The target is a putative AraC family transcriptional regulator from Pedobacter sp. BAL39: MEMRNIKMERLNLIIHNSANTAPNRIFNLFSTLLEKQFPVEDHTQPIELRSPSEFASRLNIHVNHLNRTLKTIAQKTTSQLINERILREAKSLLRHTDWSVATISFVLGFSELTNFHTFFKKHTNWSPVRFRHSFSS

The starting binder is an 88-residue miniprotein: MSLDDGEYTPEEREALRRLRRILRRLSTRRLEELLEEVYRLIRATKGEPPPDALIMVAFQVMRVLREARRRRRRRRGGGSRRRRRRRR

Here is the predicted structure of the unmutated complex.
Amino acid sequence: MEMRNIKMERLNLIIHNSANTAPNRIFNLFSTLLEKQFPVEDHTQPIELRSPSEFASRLNIHVNHLNRTLKTIAQKTTSQLINERILREAKSLLRHTDWSVATISFVLGFSELTNFHTFFKKHTNWSPVRFRHSFSS
Amino acid sequence: MSLDDGEYTPEEREALRRLRRILRRLSTRRLEELLEEVYRLIRATKGEPPPDALIMVAFQVMRVLREARRRRRRRRGGGSRRRRRRRR
Repeated sequence: MEMRNIKMERLNLIIHNSANTAPNRIFNLFSTLLEKQFPVEDHTQPIELRSPSEFASRLNIHVNHLNRTLKTIAQKTTSQLINERILREAKSLLRHTDWSVATISFVLGFSELTNFHTFFKKHTNWSPVRFRHSFSS
Repeated sequence: MSLDDGEYTPEEREALRRLRRILRRLSTRRLEELLEEVYRLIRATKGEPPPDALIMVAFQVMRVLREARRRRRRRRGGGSRRRRRRRR
């Protein structure tokens, strides 16, 4: 028997066991942690988990493991998934509240106002103020 | 308002720079304590959103704290190599 075939058989067994339990569980736990922070209703408390490292720490796994799992299941990085949900919430808050852009930036876990403006304009091609006023007319 | 657009007026920029100069004199521990106090003040605003000025203070403390933590890691050698000039 070839040593190469034995090594591949052991590797396939390890991969199979991981694929059957851990990746789907990790994705579901991540999605639950992400979604329970929303909708943001309290203008005084920022979301708790913002960065991939914070999610990975809460899940008690390494951030590289989390990212690889989410790329396998959702074809997106951890940052992409988080940012998509943050963007959706930012749009909702701009449309449905009178909260200042500074307040919205703060509750969405940004550490600088300019980072929120850059993030929002990058993903929508609009400043937050212009986006908000587009619904008034 | 310029804060809503993410661009500061010259007066706002100068005020934030002065605040950062004061904050940079504080230890990392004191900056962490200050940030916790600012969060408590934000939470104490009931029924109304916090004043933008208070939120901007929080942002400046967070910024200076990140700078201080990065400086501590470099002094302890937590990073790999220090950047060196190519010319000698």

The site on the target combines a helical surface, including Ala102, Thr103, Phe106, Leu113 and His117, with loop residues such as His43, Thr44, Ser111 and Glu112. Every structure and effect on binding here is computed from a predicted interface, not measured. Each mutant is compared with its parent, the best design up to that point.

## Mutant I55M

Ile55, in the binder's third helix, rests against the target's Ala102, Thr103 and Phe106. Predicted affinity after I55M is greatly reduced, and the parent stays. The mutant finds no reliable placement on the target. Methionine is hydrophobic but longer and more flexible, which suggests that this patch selects for shape.

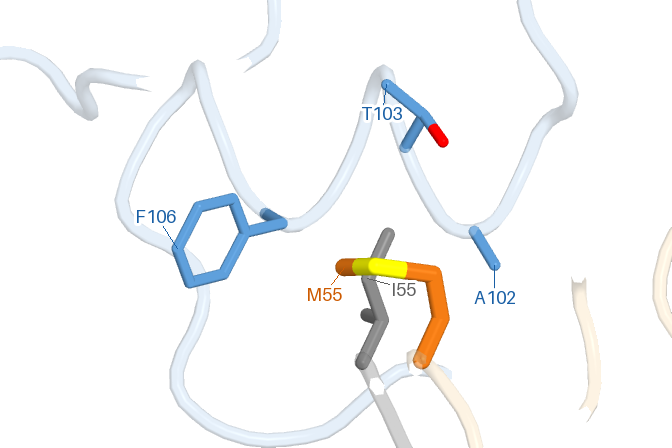
I55M near the target's Ala102, Thr103 and Phe106, with the old side chain gray, the new one orange and target residues blue. Dashes in these pictures mark polar contacts in a single prediction; the text goes by what most predictions agree on, which may be fewer bonds.

## Mutant E48S

Glu48, in a binder loop, makes a backbone hydrogen bond with the target's His43. Probably, E48S leaves the binder holding the target about as tightly, and it is not adopted. Ser48 keeps the bond, so the acidic side chain appears dispensable.

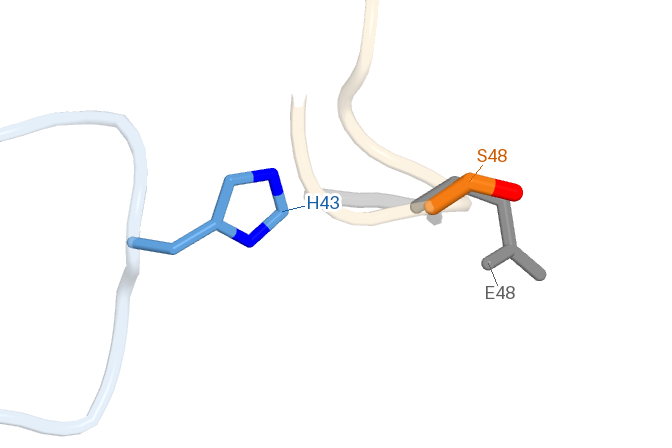
E48S beside the target's His43.

## Mutant I42L

Ile42, in the binder's second helix, lies against the target's Thr44 and Phe106. With I42L, the complex is predicted to form less readily, so the parent stays. Leu42 keeps Phe106 but loses Thr44. Despite new contacts elsewhere, the binder's Met62 and Arg66 also let go of the target's Ser111. Moving the side chain's branch point seems to shift how the binder sits.

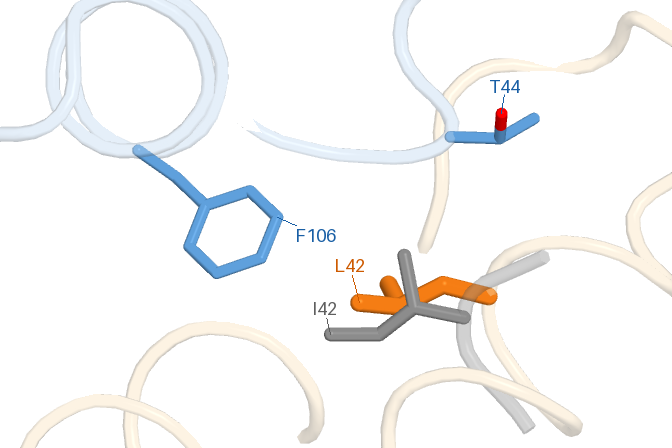
I42L with the target's Thr44 and Phe106.

## Mutant D4L+D5N+E14A

In the binder's N-terminal loop, Asp4 makes a backbone hydrogen bond with the target's His117, while Asp5 grazes His117, Ser127 and Val129. Glu14, in the first helix, has no lasting target contact. The D4L+D5N+E14A variant is predicted to bind more tightly and becomes the parent.

Leu4 only brushes Val129, and Asn5 and Ala14 make no steady contact. However, the binder's Tyr8 now meets the target's Thr114, and its Lys46 gains a backbone hydrogen bond with His43. Removing three negative charges may help the binder settle, but no single mutation can be credited.

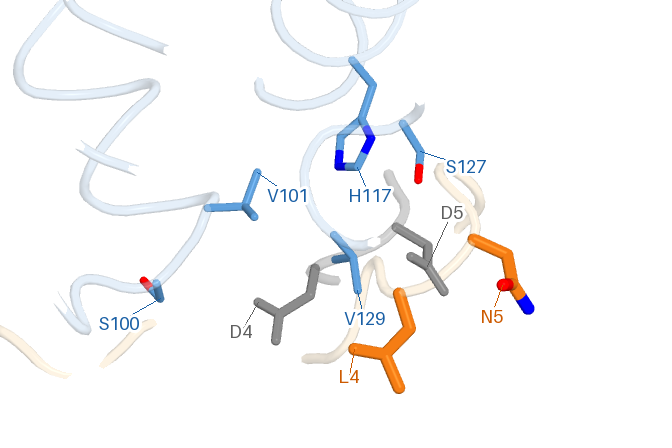
D4L and D5N with the target's Ser100, Val101, His117, Ser127 and Val129.

## Mutant E48S on the new parent

The binder's Glu48 still has its backbone hydrogen bond with the target's His43. Predicted affinity after E48S is again essentially unchanged, and Glu48 stays. Serine preserves that bond, while the one between the binder's Lys46 and His43 disappears at no evident cost.

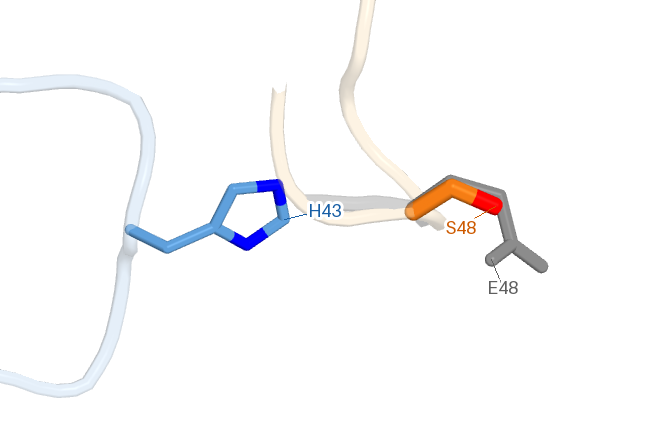
E48S next to the target's His43.

## Mutant E7H

Glu7, in the binder's N-terminal loop, has no persistent contact with the target. E7H probably leaves the binder attached less tightly and is set aside. His7 makes no steady contact either. The binder's Asn5 gains the target's Val129, and Lys46 loses its bond with His43. Since that bond vanished harmlessly with E48S, the contacts do not explain the decline.

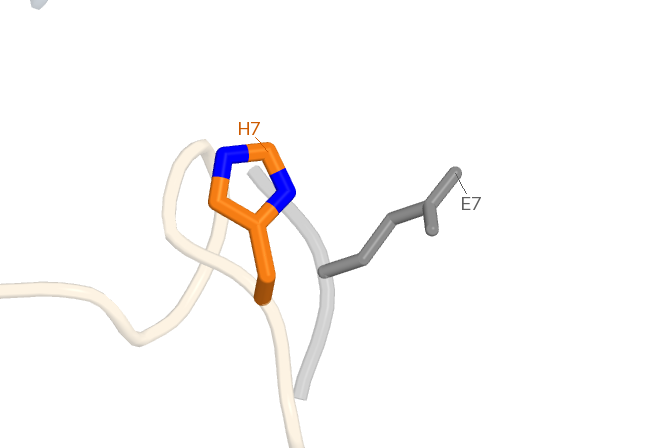
E7H, with the parent laid onto the mutant's pose and no target residue close enough to draw.

## Mutant R17E

Arg17, in the binder's first helix, does not regularly touch the target. With R17E, the complex is expected to form about as readily, and the parent stays. Glu17 also remains out of contact, and the binder's Lys46 again releases the target's His43. The charge reversal is probably tolerated because it lies away from the interface.

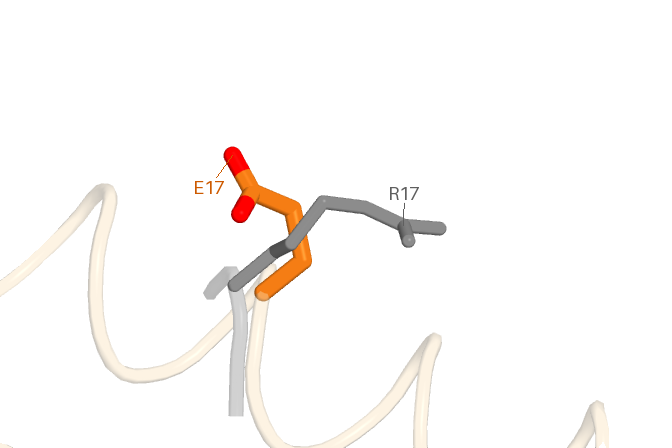
R17E, with no target residue near enough to be shown.

## Mutant A58I

Ala58, in the binder's third helix, just reaches the target's Phe106. The A58I variant is predicted to bind far less tightly and is dropped. Ile58 does press on Phe106, but the binder's Tyr8 shifts from the target's Thr114 to Leu113, and Lys46 loses its bond with His43. The bulkier residue probably crowds a space that alanine fits.

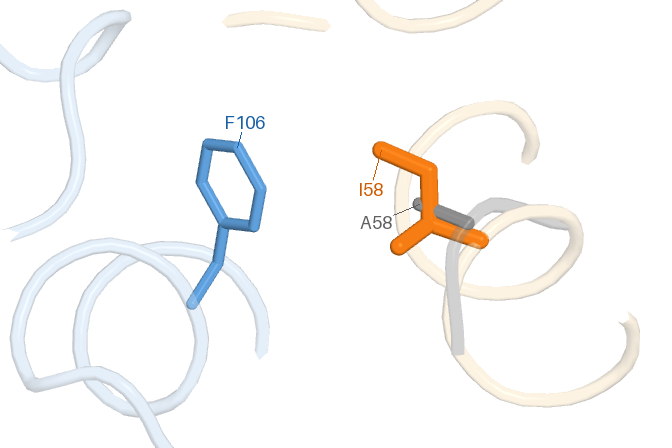
A58I beside the target's Phe106.

## Mutant I55L

In this parent, the binder's Ile55 contacts the target's Ala102 and Phe106. Predicted affinity after I55L is sharply reduced, so isoleucine stays. Leu55 touches both residues and Thr103 too, yet the binder's Met56 loses the target's Leu113, and Tyr8 loses Thr114. Taken with I55M, this suggests that isoleucine's branch next to the backbone seats the helix in a way other side chains of similar size do not.

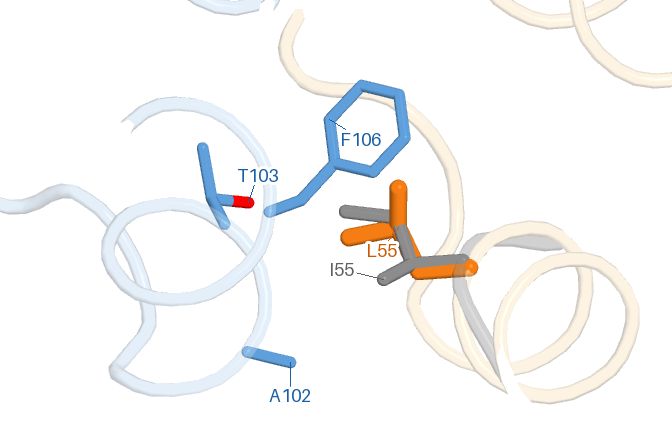
I55L with the target's Ala102, Thr103 and Phe106.

## Mutant P50V

Pro50, in the loop before the binder's third helix, leans on the target's His43. P50V probably leaves the binder gripping the target more tightly, and it is carried forward. Val50 only skims His43, Thr44 and Thr103, while the binder's Met62 gains contact with Phe106. Removing proline's constraint on the backbone may let the neighboring helix settle better.

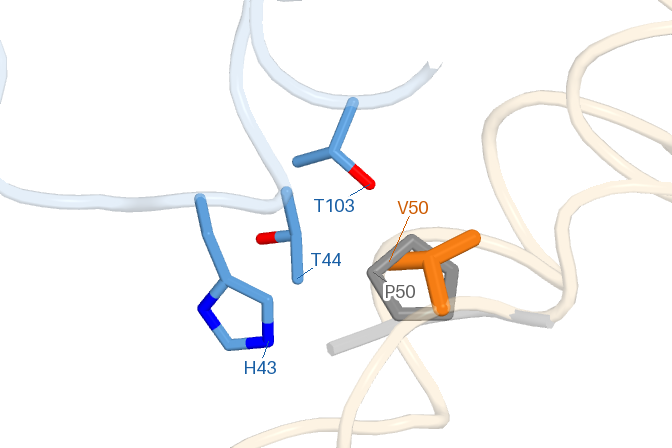
P50V near the target's His43, Thr44 and Thr103.

## Mutant T45H

Thr45, at the end of the binder's second helix, lightly touches the target's His43 and Thr44. With T45H, the complex is predicted to form more readily, and this mutant becomes the parent. His45 makes a backbone hydrogen bond with His43, while the binder's Lys46 and Gly6 give up theirs with His43 and His117, respectively. Histidine may secure this target loop in a more favorable geometry.

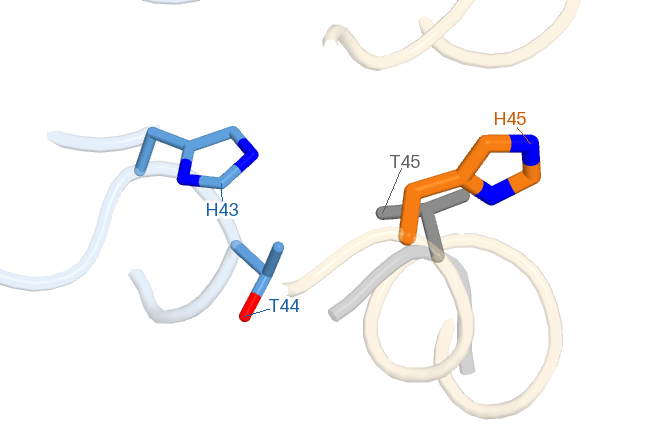
T45H with the target's His43 and Thr44.

## Mutant H45Q+V50S+F59I

The binder's His45 bonds to the target's His43, and Val50 lies loosely against His43, Thr44 and Thr103. Phe59, in the third helix, spreads across the target's Ser105, Phe106, Ser111, Glu112 and Leu113. The H45Q+V50S+F59I variant is predicted to bind far less tightly and is discarded. No dependable arrangement of the complex emerges. Losing the broad aromatic ring is a plausible cause, but the other two mutations alter previously favorable positions and may contribute.

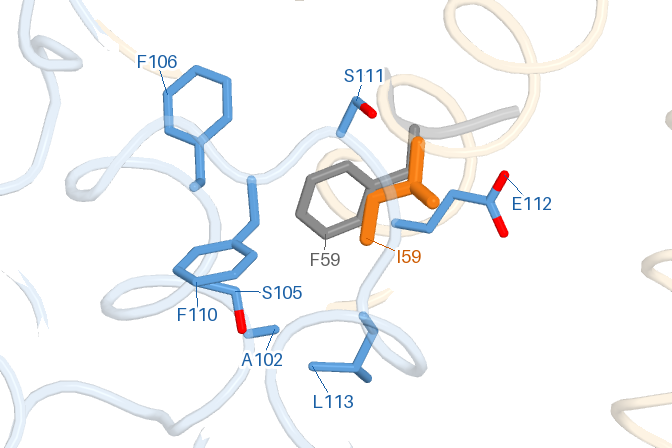
F59I, with the mutant laid onto the parent's pose, among the target's Ala102, Ser105, Phe106, Phe110, Ser111, Glu112 and Leu113.

## Mutant L3Y+L4Q+F59V

In the binder's N-terminal loop, Leu3 contacts the target's Leu113 and His117, and Leu4 grazes Ser127. Phe59 covers the same patch as before. Predicted affinity after L3Y+L4Q+F59V is greatly reduced, and the parent stays. Again the binder cannot be placed with confidence. Both triple mutants that shrink Phe59 fare this way, pointing to a need for its ring, although neither isolates that mutation.

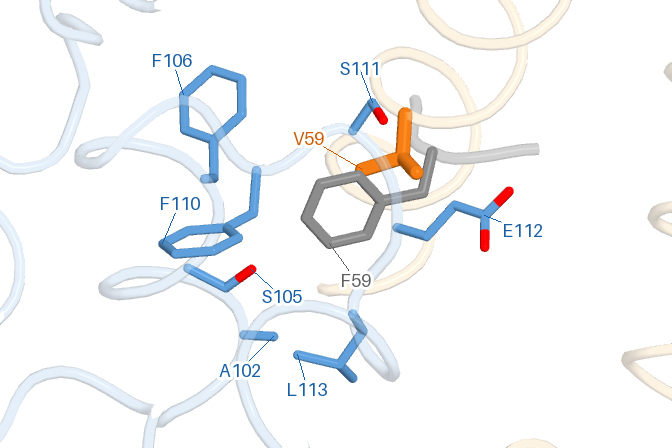
F59V among the target's Ala102, Ser105, Phe106, Phe110, Ser111, Glu112 and Leu113.

## Mutant Y39K

Tyr39, in the binder's second helix, lies against the target's Phe106. Probably, Y39K leaves binding about as tight, and it is not adopted. Lys39 makes no lasting contact; the binder's Leu4 gains the target's Val129, and Ile55 loses Thr103. The tyrosine seems expendable, perhaps because other binder residues already surround Phe106.

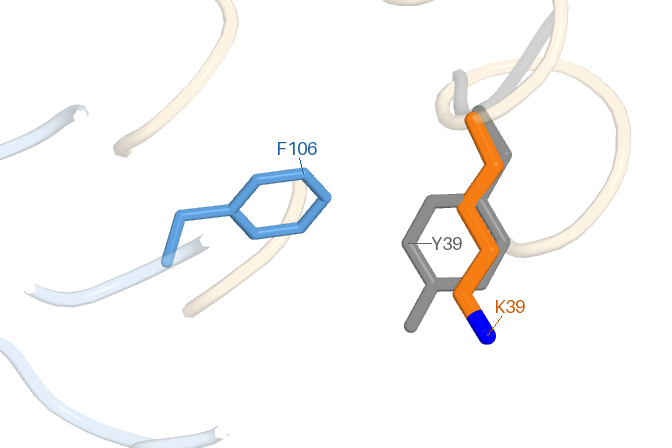
Y39K near the target's Phe106.

## Mutant L3Y

The binder's Leu3 rests on the target's Leu113 and His117. With L3Y alone, the complex is expected to form about as readily, so leucine stays. Tyr3 keeps both contacts and adds Thr114. This edge apparently accepts either large side chain, making L3Y an unlikely sole cause of the decline in L3Y+L4Q+F59V.

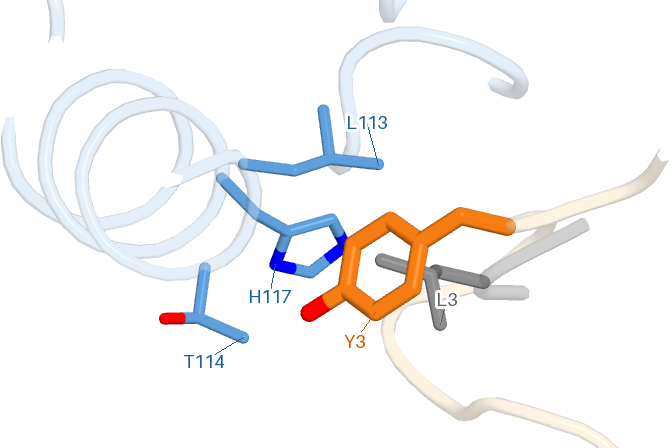
L3Y, with the parent laid onto the mutant's pose, near the target's Leu113, Thr114 and His117.

## Mutant L4K

The binder's Leu4 has only a glancing contact with the target's Ser127. The L4K variant is predicted to bind about as tightly as the parent, which is retained. Lys4 has no steady partner, suggesting that this position need not be hydrophobic.

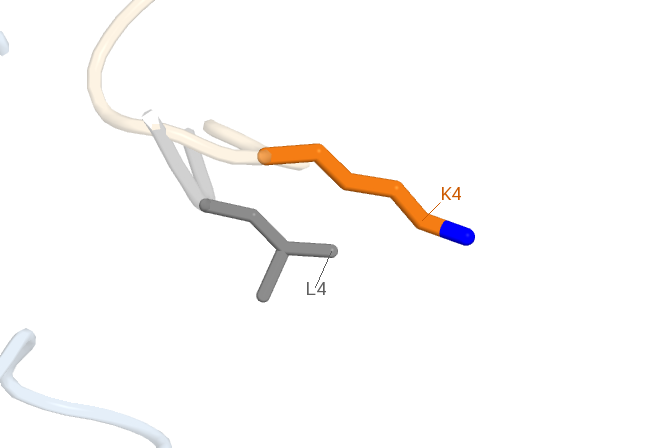
L4K, with no target residue close enough to draw.

## What the target asks of a binder

The best design carries D4L+D5N+E14A+T45H+P50V. It has a confidently modelled interface and is predicted to bind far better than the starting binder.

Its sequence is: MSLLNGEYTPEERAALRRLRRILRRLSTRRLEELLEEVYRLIRAHKGEPVPDALIMVAFQVMRVLREARRRRRRRRGGGSRRRRRRRR

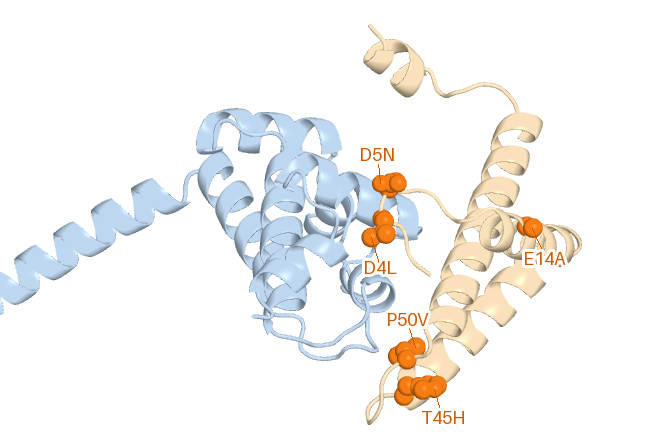
The final complex, with the target pale blue, the binder pale orange and side chains that differ from the start as orange spheres.

The predictions favor a closely fitted hydrophobic core around the target's Phe106: isoleucine at binder positions 42 and 55, a small residue at 58 and, on less direct evidence, phenylalanine at 59. Near the target's His43, they favor histidine at binder position 45 and valine over proline at 50.

Other modelled contacts are untested by mutation. The binder's Met56 meets Leu113, and Met62 meets Phe106 and Ser111. On the polar rim, its Lys46 forms a salt bridge with Asp42, Arg63 and Arg66 pair with Glu112, and Asp52 and Arg66 hydrogen-bond to Ser100 and Ser111, respectively.

Binder positions 3, 4, 17, 39 and 48 tolerate the single substitutions tried. The predictions argue against histidine at 7 and, above all, against enlarging Ala58 or reshaping Ile55, even when the replacement is equally hydrophobic or touches more of the target.